# Nanobody variants against ribosomal protein L7

Target, the 50S ribosomal protein L7 from Thermus: MAKHVPIRMCVACRKRRPKGELLRILLMPEGFRLDPTGKLPGRGAYVCPDNPECWTEKKLRRFAGARARALSEALVTLLGGTDGQNTHLPAG

Starting nanobody, numbered sequentially along the chain: QLQLVESGGGLVQAGGSMRLSCAASRNIWYYSVGWHRQAPGKQRELVAKILVRFPLYADSVKGRFTISRDNTKNTVYLQMNSLKVEDTAVYYCAAKDANTKETYWGQGTQVTVSS

All structures and binding outcomes here were predicted by computer, and none was measured.

## Mutant 1: Leu51→Asn

Leu51, in the binder's CDR2, rested against target Leu79. Changing it to Asn was predicted to loosen binding, so the starting sequence remained the working design. The mutant could not be placed reliably on the target, perhaps because a polar amide made a poor partner for leucine.

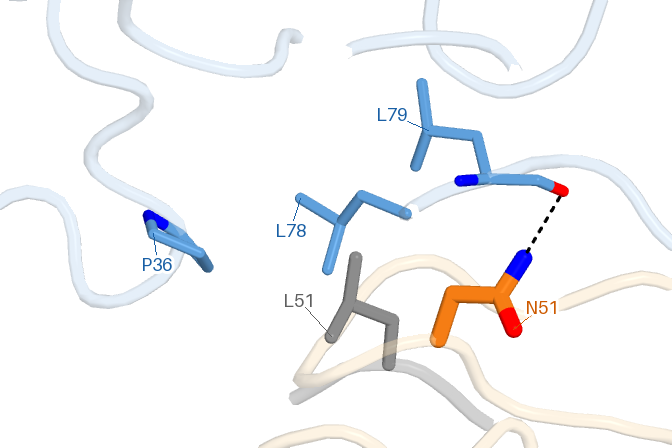
Leu51→Asn, with the old side chain in gray, the new one in orange, and target Pro36, Leu78 and Leu79 in blue. These views use one predicted model apiece and draw its polar contacts as dashes; some don't hold up in repeat predictions, and the text doesn't count them.

## Mutant 2: Lys49→His

Lys49 of CDR2 hydrogen-bonded to the target backbone at Thr77 and Gly80, lay against Leu79 and formed a salt bridge with Asp83. In the model, His made the binder less sticky. No dependable pose emerged. Histidine probably lacked the reach and steady positive charge that suit the free carbonyls at the end of a helix.

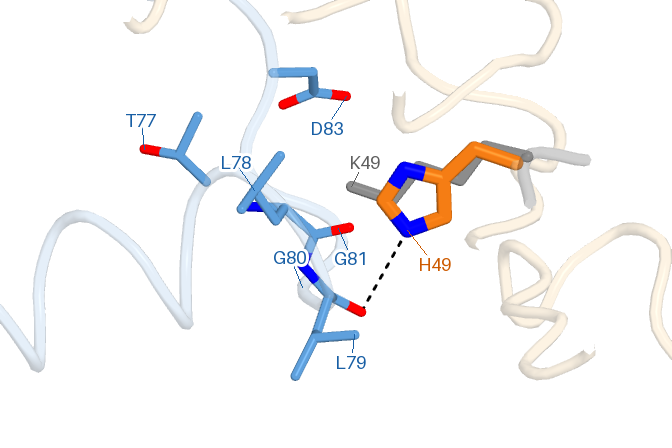
Lys49→His beside target Thr77 through Gly81 and Asp83.

## Mutant 3: Ser32→Phe

Ser32 in CDR1 touched target Leu78 and hydrogen-bonded to its backbone. Phe here appeared detrimental to predicted binding. The mutant's placement was uncertain, but the ring removed a hydroxyl and may have been too bulky for so close an approach.

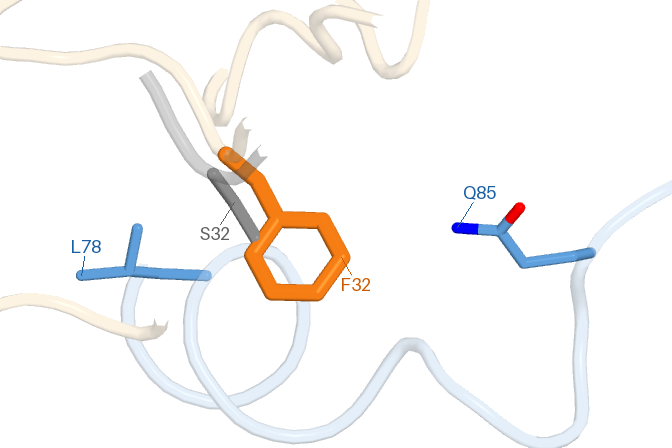
Ser32→Phe with target Leu78 and Gln85.

## Mutant 4: Lys49→Thr/Leu51→Ile

Both original residues touched target Leu79, and Lys49 also bonded to the neighbouring backbone. With Thr and Ile together, affinity was expected to fall. The model found no convincing arrangement. Threonine was probably too short to stand in for lysine, though the altered branching at position 51 could also have contributed.

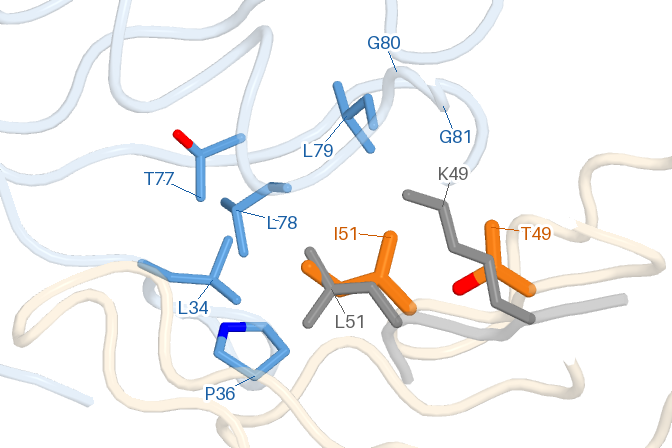
Lys49→Thr/Leu51→Ile near target Leu34, Pro36 and Thr77 through Gly81.

## Mutant 5: Lys49→Asn

This edit put a neutral amide in place of the amine that engaged target Thr77, Gly80 and Asp83. The mutant lost predicted affinity and had no well-defined pose. Asparagine can donate hydrogen bonds, but presumably could not deliver them at the same distance.

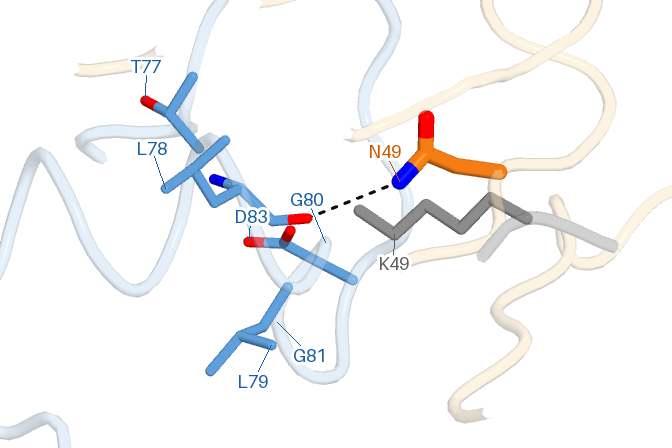
Lys49→Asn alongside target Thr77 through Gly81 and Asp83.

## Mutant 6: Lys49→Pro/Leu56→Tyr

Leu56 of CDR2 lay against target Gly80, whose backbone also accepted a bond from binder Lys49. Introducing Pro49 and Tyr56 reduced computed binding relative to the working design. The new contacts could not be trusted. Proline removed the amine and may have distorted the binder's backbone, but its effect could not be separated from that of the tyrosine.

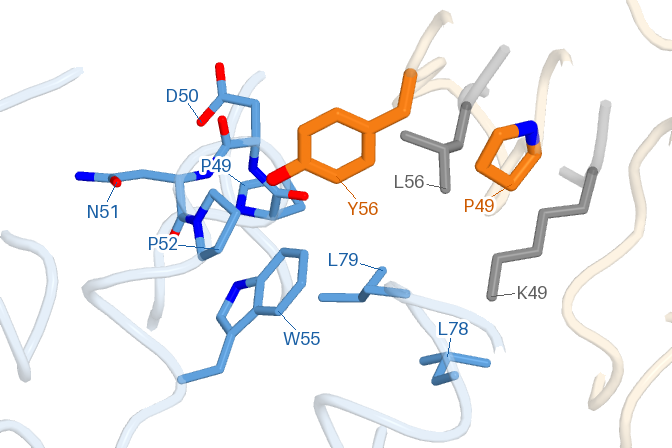
Lys49→Pro/Leu56→Tyr with target Pro49 through Pro52, Trp55, Leu78 and Leu79.

## Mutant 7: Lys96→Arg

Lys96 in CDR3 leaned on target Thr77. With Arg, the binder was predicted to hold about as tightly as before, and the edit was not kept. The pose shifted, yet Arg96 still met Thr77, suggesting that either long, basic side chain could serve.

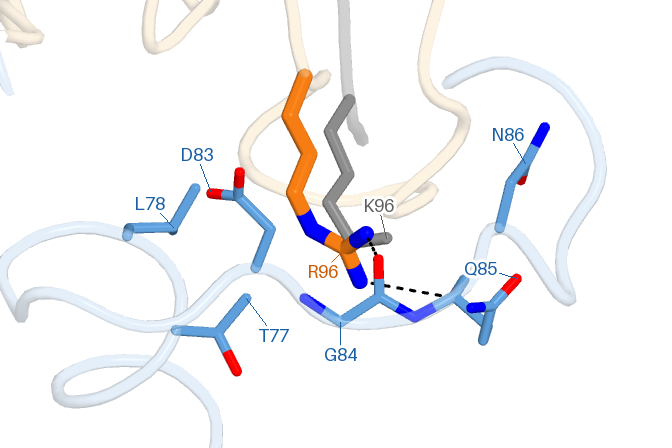
Lys96→Arg near target Thr77, Leu78 and Asp83 through Asn86.

## Mutant 8: Lys49→Met

Binder Lys49 combined packing against target Leu79 with polar bonds from its tip. Met, similarly long but uncharged, rendered the modelled binder less sticky. No reliable complex was obtained, but the result suggested that length and packing were not enough without the amine.

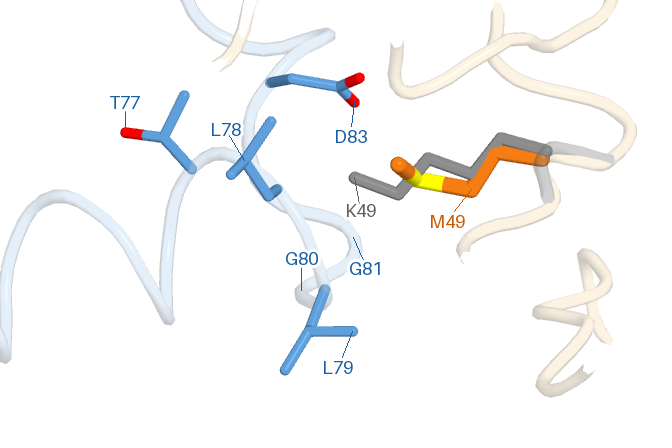
Lys49→Met laid onto the earlier design's pose, with target Thr77 through Gly81 and Asp83.

## Mutant 9: Phe54→Arg/Lys96→Ala

Phe54 of CDR2 covered target Glu21, Leu23 and Pro49, while binder Lys96 met target Thr77. The change to Arg and Ala appeared harmful to computed binding, leaving the starting sequence as the working design. The binding geometry was unresolved. Losing the aromatic ring, the Thr77 contact or both could have been responsible.

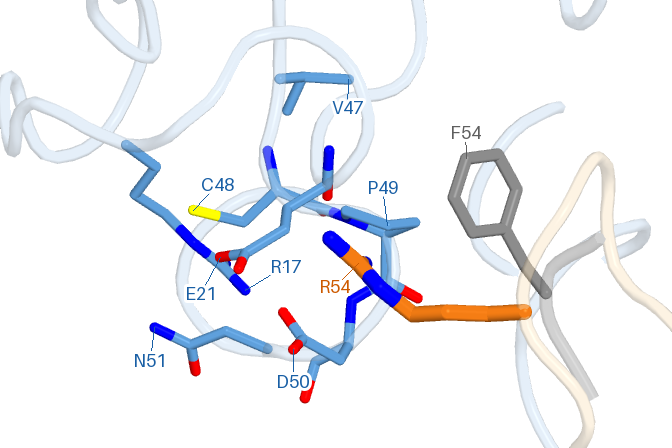
Phe54→Arg laid onto the earlier design's pose, near target Arg17, Glu21 and Val47 through Asn51.

## Mutant 10: Lys101→Leu

Lys101 in CDR3 had no consistent contact with the target. On changing it to Leu, predicted affinity rose sharply, and this mutant became the working design. Leu101 settled against Ala74 and Leu78, a turn apart on the target helix. That nonpolar face probably suited leucine much better than a flexible, charged lysine.

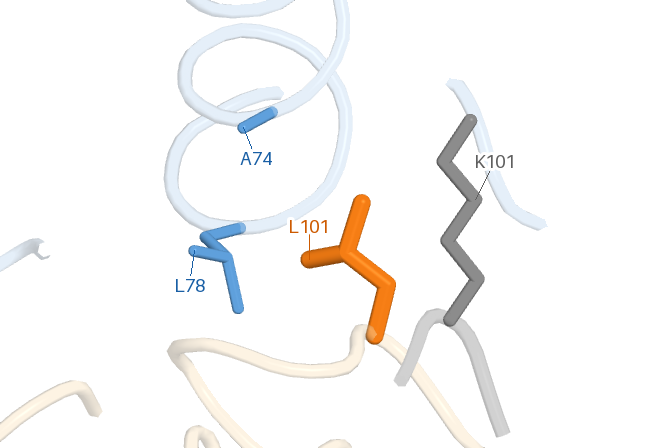
Lys101→Leu with target Ala74 and Leu78, the old binder laid onto the new pose.

## Mutant 11: Lys49→His

With Leu101 in place, binder Lys49 still bonded to the backbone of target Thr77 and Gly80 and touched Leu79, though without the Asp83 salt bridge. The His mutant lost a great deal of predicted affinity and was dropped. In a shifted pose, His49 touched Leu79 and bonded to its backbone instead. This suggested that lysine's backbone bonds mattered even when there was no salt bridge to lose.

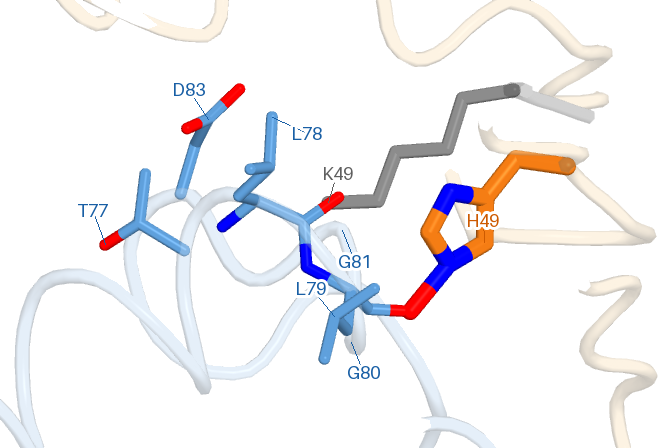
Lys49→His with target Thr77, Leu78, Leu79, Gly80, Gly81 and Asp83.

## Mutant 12: Leu51→Asn

Binder Leu51 now bridged target Pro36 and Leu79. Relative to the working design, Asn greatly reduced modelled binding. Again there was no trustworthy pose, and the likeliest explanation was a polar group placed between nonpolar partners.

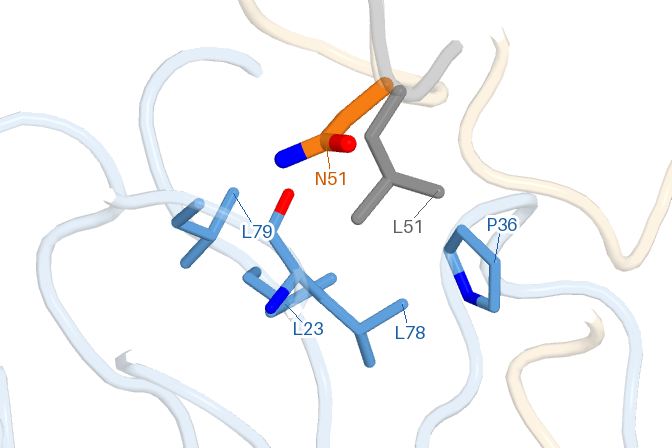
Leu51→Asn laid onto the earlier design's pose, with target Leu23, Pro36, Leu78 and Leu79.

## Mutant 13: Val52→Asp

Val52 in CDR2 sat against target Pro36. Asp was predicted to make the binder hold far more tightly, and it joined Leu101 in the working design. Asp52 kept the Pro36 contact, and binder Arg53 regained a bond to the backbone of target Leu22. Meanwhile, binder Ser32 lost its bond to target Leu78, and binder Leu51 its contact with target Leu79. The carboxylate may have steadied the loop around Arg53, but the contacts alone did not explain so large a gain.

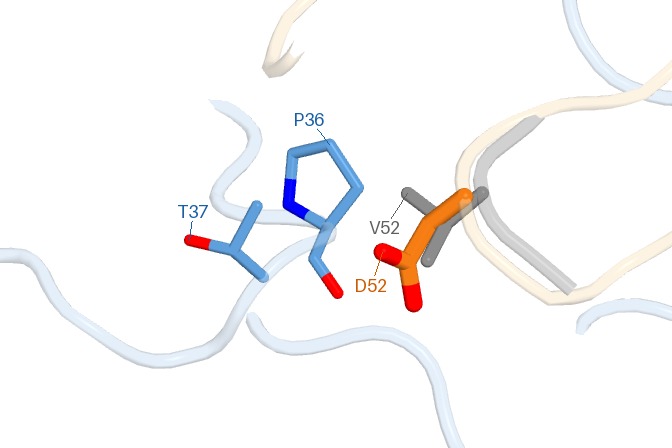
Val52→Asp beside target Pro36 and Thr37.

## Mutant 14: Phe54→Ile

The ring of binder Phe54 spanned target Glu21, Leu22, Leu23 and Pro49. In the prediction, Ile left the binder far less sticky than the working design. Ile54 reached only Pro49, and binder Arg53 lost its bonds to the target backbone at Leu22 and Pro36, although binder Leu101 picked up target Thr77. The broad ring probably both filled this patch and helped position the neighbouring arginine.

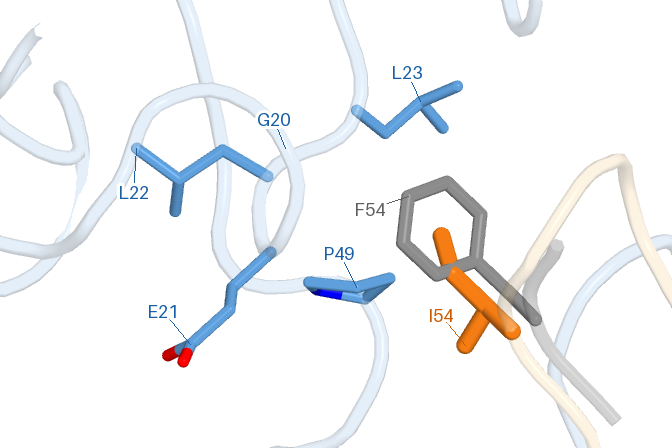
Phe54→Ile with target Gly20 through Leu23 and Pro49.

## Mutant 15: Trp29→Asp/Leu56→Tyr

Trp29 of CDR1 only grazed target Pro36 and Thr37, and binder Leu56 lay on target Gly80. Asp and Tyr together appeared beneficial to predicted binding, and both entered the working design. Asp29 rested against Thr37, while Tyr56 extended over Gly80 and Gly81. Binder Ser32 and Leu51 recovered their interactions with target Leu78 and Leu79, and binder Asn99 lost touch with target Arg33. A flat ring may have suited the exposed glycine backbone, but neither edit was tested alone.

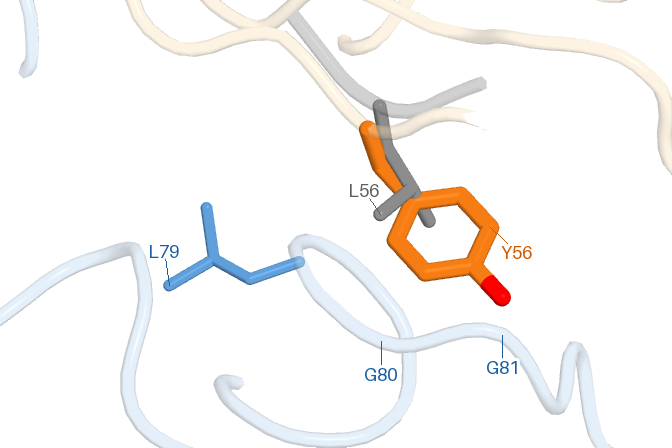
Leu56→Tyr with target Leu79, Gly80 and Gly81.

## Mutant 16: Arg53→Leu/Lys96→Leu

Arg53 of CDR2 hydrogen-bonded to the target backbone at Gly20, Leu22 and Pro36, while binder Lys96 lay along target Thr77 and Leu78. With Leu at both positions, affinity was expected to decrease, so the working design stood. Leu53 made no lasting contact, whereas Leu96 kept the lysine's partners and binder Asn99 touched target Arg33 again. Losing the arginine's bonds was the likelier cause, although that edit was never isolated.

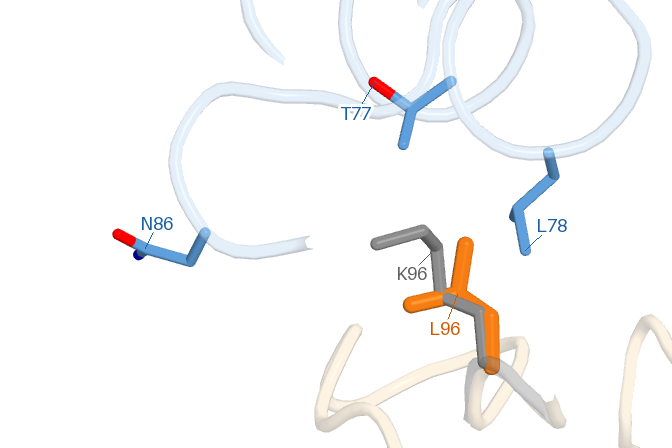
Lys96→Leu near target Thr77, Leu78 and Asn86.

## Mutant 17: Phe54→Val

Binder Phe54 still covered target Glu21 through Leu23 and Pro49. The Val mutant suffered a large loss of predicted affinity and was not kept. Val54 touched only Pro49, and binder Arg53 let go of the target backbone at Leu22 and Pro36, while binder Asn99 gained contact with target Arg33. The resemblance to Ile54 suggested that a smaller, branched hydrophobe could not do the ring's job.

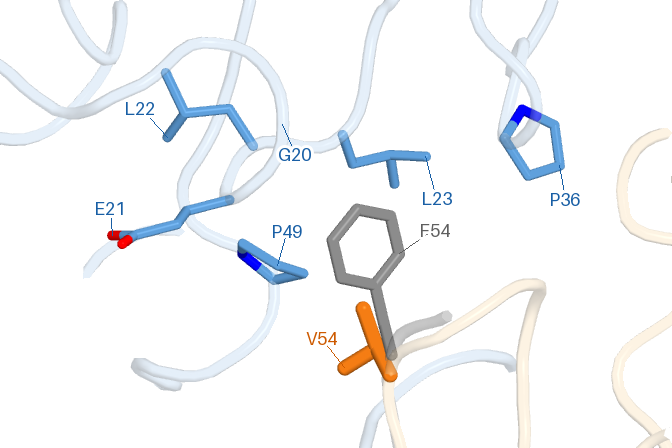
Phe54→Val with target Gly20 through Leu23, Pro36 and Pro49.

## The final design and the target's preferences

The best design overall was mutant 15, which carried Trp29→Asp/Val52→Asp/Leu56→Tyr/Lys101→Leu. It was predicted to bind far better than the start, with a confidently modelled interface.

Final sequence: QLQLVESGGGLVQAGGSMRLSCAASRNIDYYSVGWHRQAPGKQRELVAKILDRFPYYADSVKGRFTISRDNTKNTVYLQMNSLKVEDTAVYYCAAKDANTLETYWGQGTQVTVSS

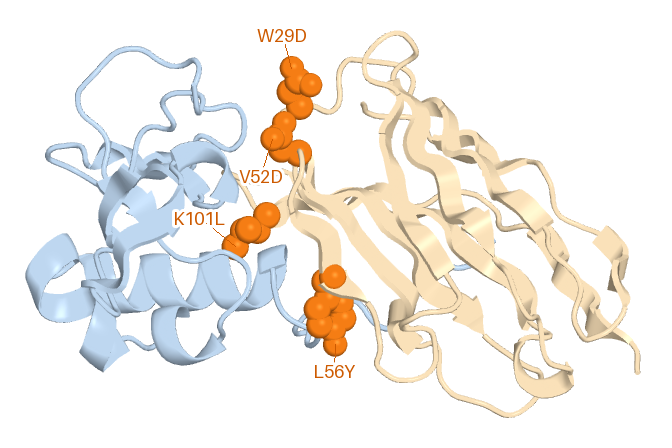
The whole final complex, with the target in pale blue, the binder in pale orange and the side chains that differ from the start as orange spheres.

The predictions favored a binder whose CDR2 offered long, basic side chains to the target's backbone: Lys49 at the helix end around Thr77 to Gly80, and probably Arg53 at Gly20, Leu22 and Pro36. Beside these, they favored a nonpolar Leu51 between target Pro36 and Leu79, and an aromatic Phe54 across the target's Leu23 and Pro49 patch. Binder Tyr30 also bonded to target Asp35 and Thr37, but was never varied.

The largest computed gains came from a hydrophobic Leu101 facing target Leu78 and from an acidic Asp52, while Asp29 and Tyr56 were supported only as a pair. Binder position 96 accepted Lys or Arg. The predictions argued against replacing the amine of Lys49, making position 51 polar, trading the ring at 54 for a smaller branched side chain, or putting a bulky ring in place of Ser32.